Engineer: The target is a recombinase family protein from Lysobacter: MTTPLRIAVYCQTSVASPDHITVQRVTLVETLNQCCDVTPILSIYIDDGYCAHSQNRPGLQRLLQAAEARQIDCIAVLGRQHLSAKACDYEELMRVLEQKYRVSIMECEQAPVRIVRGAA

The starting minibinder is: METPVERIARFMEGYIERLRAAGGDREERSKALALIEVSIRNLAKYARHDPSLEPEVRRYLRAAKAELRERPALQRILDELLR

Structure prediction before any mutation:
Amino acid sequence: MTTPLRIAVYCQTSVASPDHITVQRVTLVETLNQCCDVTPILSIYIDDGYCAHSQNRPGLQRLLQAAEARQIDCIAVLGRQHLSAKACDYEELMRVLEQKYRVSIMECEQAPVRIVRGAA
Amino acid sequence: METPVERIARFMEGYIERLRAAGGDREERSKALALIEVSIRNLAKYARHDPSLEPEVRRYLRAAKAELRERPALQRILDELLR
């Protein structure tokens, strides 16, 4: 029997855009619900208009506090660029989260809709 | 640069290692199994939406099947997706 995953959904834009935040949130929630047999427990964290290398990312700060409190199992993002500007920083963040808090990072980049499946 | 399918597959390998390292920790095993399942279904979603990715995704799913021989629930999911 699989225990429900507690997933922190993280949405971030570098230039404030509520519409882009909404697209990220809806895409992530839909993907996660489709990919989990046992419905996950979702919590939403948002940084609208904060650069991915900024020290001041209040949504991420609250997310990391939840990780430290052992309240979440993984962080779901549309892509790695929303958490870190550089690949090396991303890999280090992933390592620390797994080793220190036992929190995984999950990338749920939206796959293209293949309406044109037969057109090629 | 690593494609989304390649990254999901790489992360899934990490979850499989986490499952192996869990030993008798039932909660950690359950979490690792759930993360593997999500990864498998996420990969299959890419293939459903973009047929050009199907050969690559099937390759990753077959590799996962080989690594997870002792996991009947995951084998059933993989068999369904690889049909």

Analyst: All structures and binding outcomes here are predictions, with no experimental backing.

Engineer: Does the binder's D25N mutant retain less affinity than the starting design?

Analyst: No, it is predicted to retain about the same. Neither Asp nor Asn at this loop position touches the target steadily. Binder Tyr15 loses a hydrogen bond to the backbone of target Ile105 at no apparent cost. The start remains the working design.

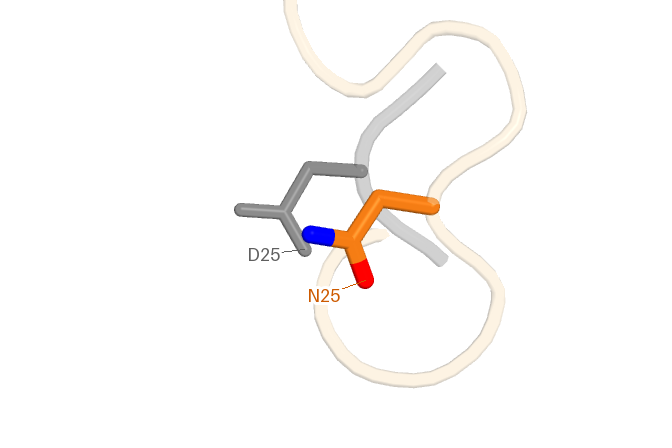
D25N, with the old side chain gray and the new one orange; target residues, blue in close-ups, are too distant to appear. The close-ups each come from a single predicted structure, whose polar contacts are dashed; the description keeps to bonds found in a majority of the models.

Engineer: Does A34G reduce binding?

Analyst: No, it increases predicted binding and becomes the working design. Ala34, in the binder's second helix, rests against target Leu5, which glycine only grazes. Binder Glu37 gains contact with target Cys36, but the contacts don't clearly explain the improvement.

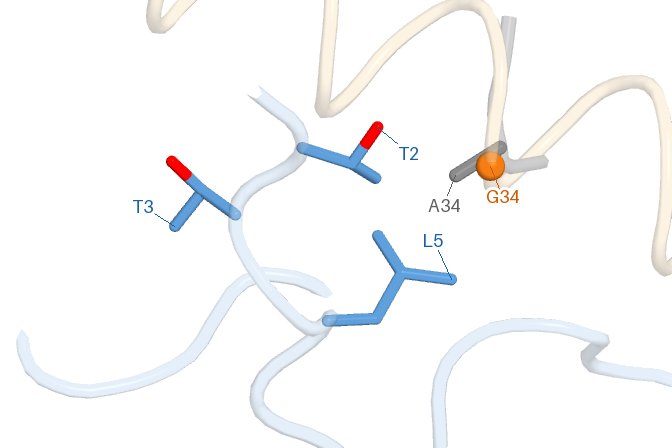
A34G beside target Thr2, Thr3 and Leu5.

Engineer: How would you characterise the impact of P4G, R7K and N42Y on the bound state?

Analyst: The modelled bound state is greatly destabilised, with no reliable placement of the binder. Previously, binder Arg7 forms a salt bridge with target Glu107, Asn42 hydrogen-bonds to that residue's backbone, and Pro4 brushes it. Disturbing this cluster may be responsible, but no substitution is isolated.

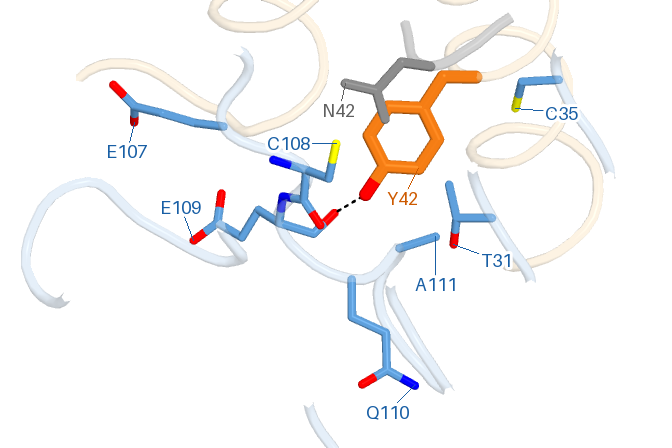
N42Y among target Thr31, Cys35 and Glu107 through Ala111.

Engineer: Does L35Y retain less affinity than the working design?

Analyst: Yes, far less is predicted. Binder Leu35 nestles against target Leu5, Cys74 and Ser104, whereas the mutant has no dependable pose. The larger, more polar tyrosine probably doesn't fit there.

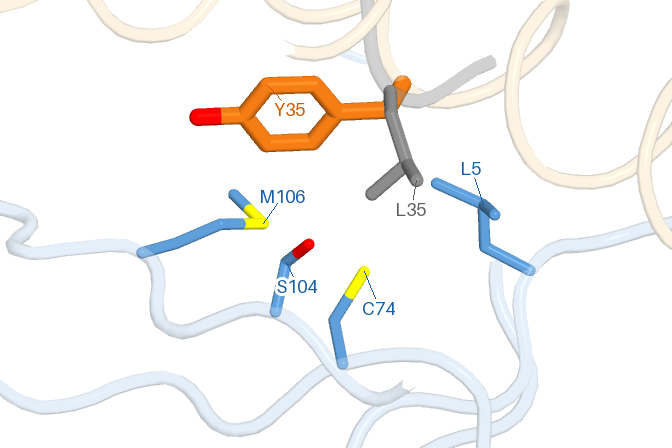
L35Y with target Leu5, Cys74, Ser104 and Met106.

Engineer: Do E37R and Y46R reduce binding?

Analyst: No, they increase predicted binding, and both carry forward. Binder Glu37 sits near the like-charged target Asp37, while Arg37 makes a salt bridge with it. Binder Arg46 still touches target Glu109, but its backbone hydrogen-bond partner changes from Glu109 to Glu107. Turning repulsion into attraction plausibly helps, though the two substitutions can't be separated.

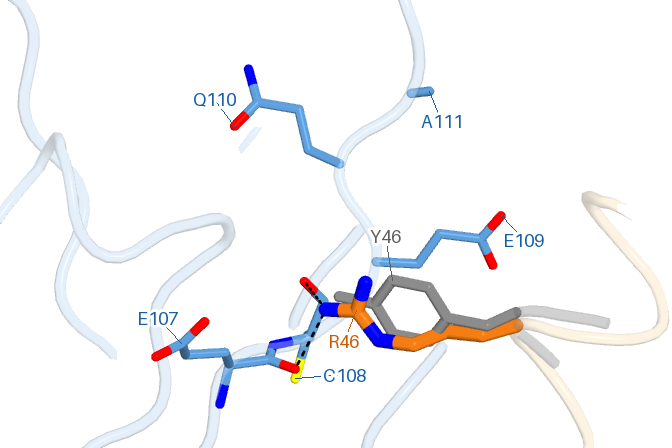
Y46R alongside target Glu107 through Ala111.

Engineer: What does K31I do to the bound state?

Analyst: It is predicted to destabilise it. Binder Lys31 pairs with target Asp73, and isoleucine keeps the contact but loses the salt bridge. That pairing seems to outweigh any repulsion between lysine and nearby target Arg6.

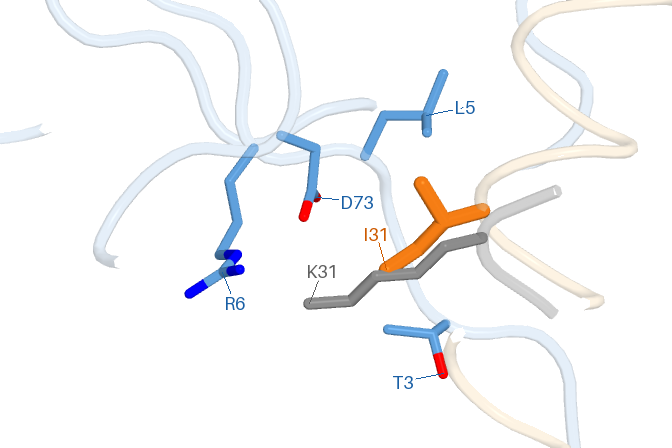
K31I near target Thr3, Leu5, Arg6 and Asp73.

Engineer: Does the mutant with R10N and E28V retain less affinity?

Analyst: Yes, computed affinity is far lower, and no trustworthy pose emerges. Binder Arg10 and Glu28 form salt bridges with target Glu91 and Arg102, respectively. Neutral replacements can make neither, although which loss matters more is unresolved.

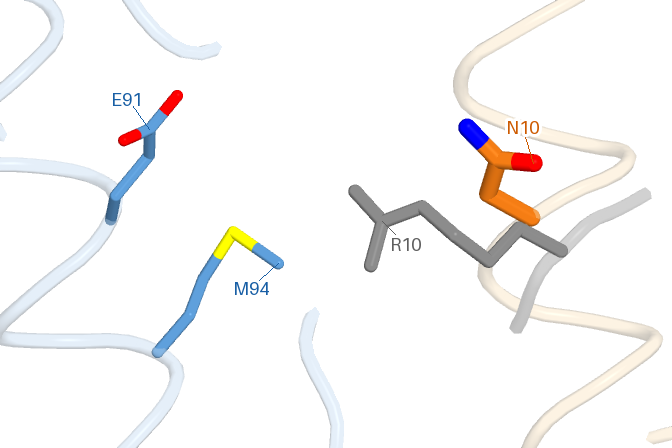
R10N with target Glu91 and Met94.

Engineer: Does E2G reduce binding?

Analyst: Yes, it reduces predicted binding. Glu2, in a binder loop, lies near target Glu91, while glycine makes no lasting contact. Removing a like charge might be expected to help, so the contacts leave this unexplained.

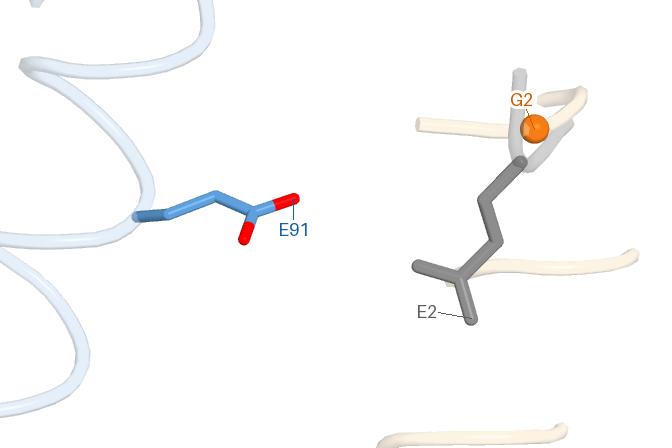
E2G beside target Glu91.

Engineer: How does G34A affect the bound state?

Analyst: The modelled bound state is stabilised, so alanine returns to the working design. Its methyl group restores packing against target Leu5, and alanine generally suits helices. Yet glycine is preferred before E37R and Y46R, so any advantage appears to depend on context.

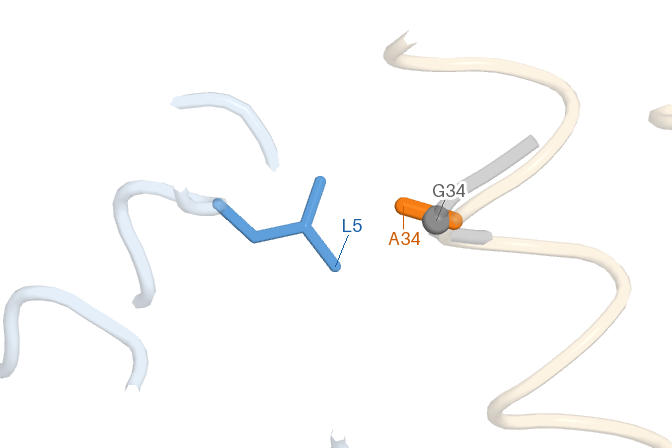
G34A beside target Leu5.

Engineer: With R7M, K31R and R37S, does the binder retain less affinity?

Analyst: Yes, much less is predicted, and its placement becomes uncertain. Binder Arg7, Lys31 and Arg37 pair with target Glu107, Asp73 and Asp37, respectively. Methionine and serine remove two of those positive charges, a plausible cause, though K31R could contribute.

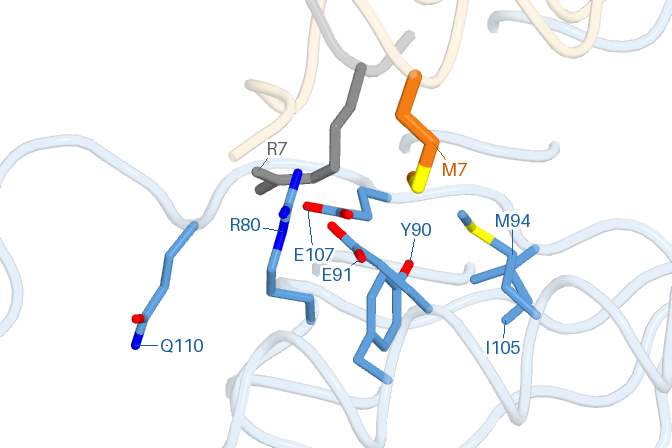
R7M amid target residues including Arg80, Met94 and Glu107.

Engineer: Do K18, V27 and Y46, from the substitutions R18K, E27V and R46Y, reduce binding?

Analyst: No, predicted binding increases, and all three join the working design. The pose shifts. Binder Arg18 lies against the similarly charged target Arg102, whereas Lys18 pairs with target Glu98. Binder Val27 skims target Thr3, Leu5 and Asp73, where glutamate has no steady contact. Binder Tyr46 gives up arginine's bond to the target Glu107 backbone, but hydrogen-bonds to Glu109 and adds packing against Ala111 and Pro112. Better charge matching and broader packing may both contribute.

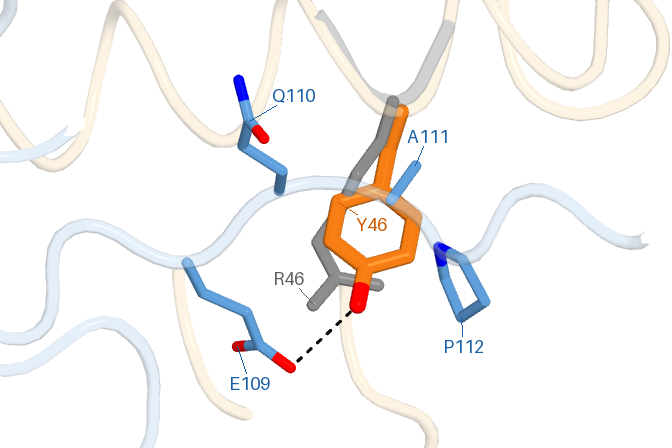
R46Y with target Glu109 through Pro112, the old binder laid onto the new pose.

Engineer: How would you characterise the bound state with V27T, L35F and R37E?

Analyst: It is strongly destabilised in the prediction. Binder Glu37 lacks arginine's salt bridge to target Asp37 and its hydrogen bond to the Gln34 backbone. Binder Phe35 reaches beyond target Met106 to Cys74, Ser104 and Ile105, and binder Thr27 meets target Asp73. The charge reversal may outweigh the extra packing, or the ring may crowd the site.

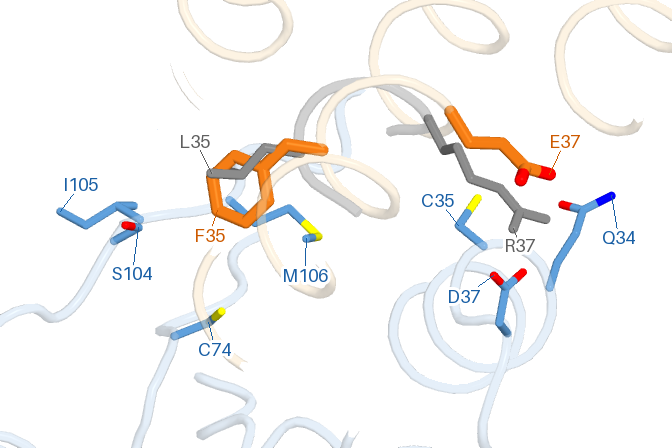
L35F and R37E with target residues including Gln34, Asp37, Cys74 and Met106.

Engineer: Does the mutant with K18R, R37E and H49D retain less affinity?

Analyst: Yes, far less is expected, with no credible pose. In the working design, binder Lys18 and Arg37 pair with target Glu98 and Asp37, and binder His49 leans on target Val113. New acids facing an aspartate and a hydrophobic valine probably suit neither, but individual effects are unknown.

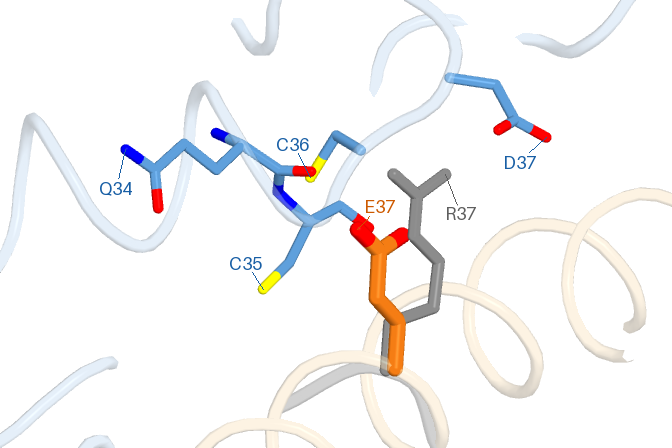
R37E near target Gln34 through Asp37, the mutant laid onto the earlier design's pose.

Engineer: Does S30R reduce binding?

Analyst: No, predicted binding holds about level, and the working design keeps serine. Both side chains contact target Leu5. Arginine adds a hydrogen bond to the target Thr3 backbone, perhaps offset by binder Lys45 losing touch with target Gln110.

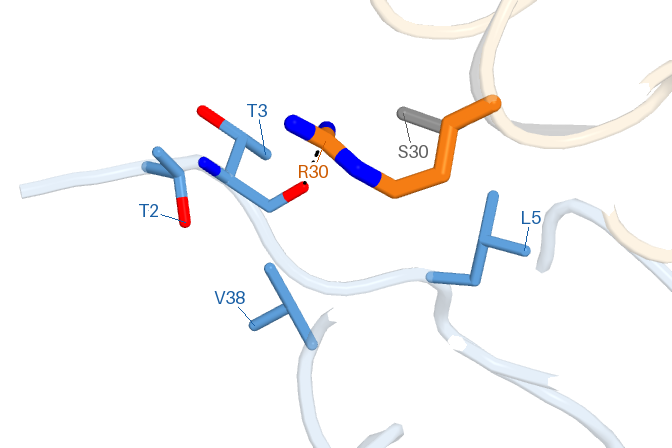
S30R among target Thr2, Thr3, Leu5 and Val38.

Engineer: What is the impact of K18I, L35P and R41L on the bound state?

Analyst: The computed bound state is severely destabilised, and the binder shifts. Its Ile18 loses the salt bridge to target Glu98, its Leu41 loses hydrogen bonds to target Thr31 and Gln34, and its Pro35 meets target Ile115 instead of Met106. Proline may also distort the second helix.

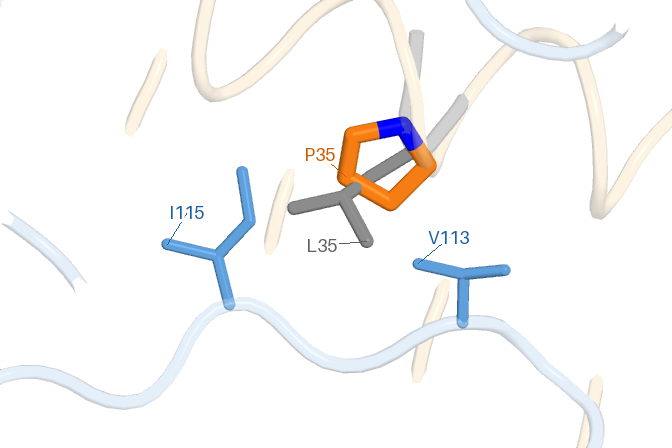
L35P with target Val113 and Ile115, the old binder laid onto the new pose.

Engineer: Does combining D25N and S30R leave less affinity?

Analyst: No, predicted affinity is about the same, and neither is kept. Binder Asp25 now pairs with target Arg102, which asparagine hardly reaches. Binder Arg30 gains a salt bridge to target Asp37 as binder Arg37 loses its own, suggesting an exchange with little net benefit.

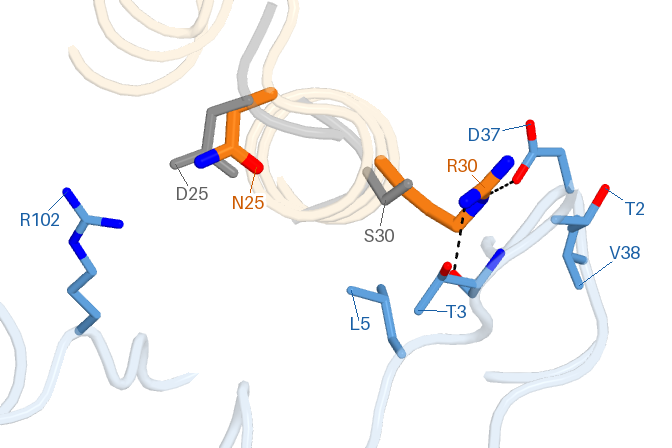
S30R and D25N with target residues including Thr3, Leu5, Asp37 and Arg102.

Engineer: Do R7A and N42Q reduce binding?

Analyst: Yes, they reduce modelled binding. Binder Ala7 loses arginine's salt bridge to target Glu107 and its contact with Arg80. Binder Asn42 hydrogen-bonds to the target backbone at Glu107 and Glu109, while the longer glutamine keeps only the first bond. Either loss could matter.

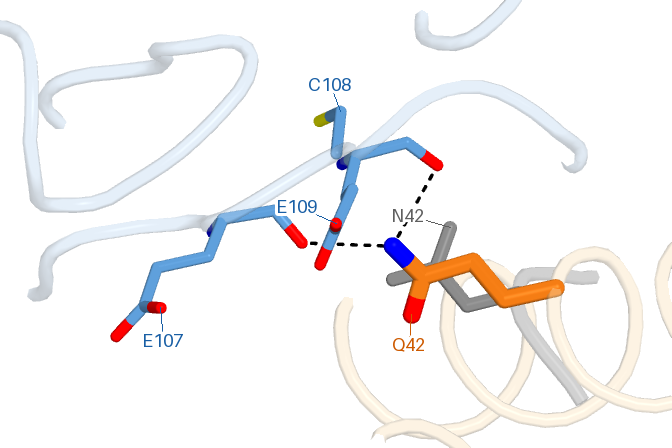
N42Q beside target Glu107, Cys108 and Glu109.

Engineer: Which design is best overall?

Analyst: The one carrying R18K, E27V and E37R, with positions 34 and 46 back at their original residues. It is predicted to bind far better than the start, with a confidently modelled interface: METPVERIARFMEGYIEKLRAAGGDRVERSKALALIRVSIRNLAKYARHDPSLEPEVRRYLRAAKAELRERPALQRILDELLR

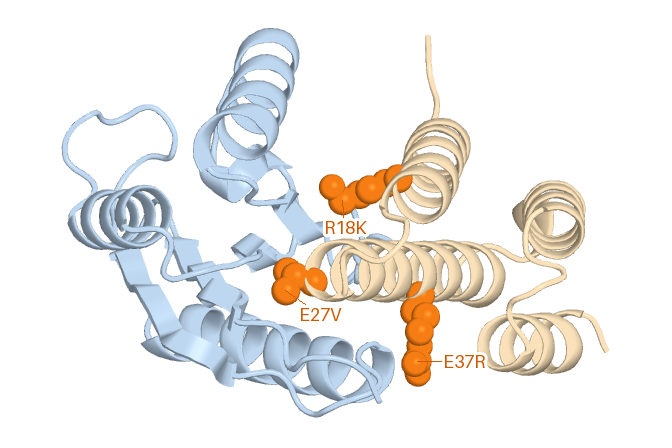
The final complex, with the target pale blue, the binder pale orange and side chains that differ from the start as orange spheres.

Engineer: What does this target want from a binder?

Analyst: The predictions favor positive side chains facing the target's acids: binder Arg7 at Glu107, Arg10 at Glu91, Lys18 at Glu98, Lys31 near Asp73 and Arg37 at Asp37. Target Arg102 takes acidic partners, binder Glu28 and the more dispensable Asp25.

Along the binder's second helix, they favor Leu35 against target Met106, hydrogen bonds from Arg41 to target Thr31 and Gln34, a short amide at 42 for the target backbone, and Tyr46 across target Glu109, Ala111 and Pro112. They disfavor aromatics or proline at binder position 35, an acid at 37, glycine at 2, and neutral replacements for the paired arginines and lysines. Many of these preferences come from grouped substitutions, so those for Lys31 and Leu35, each also changed alone, have more direct support.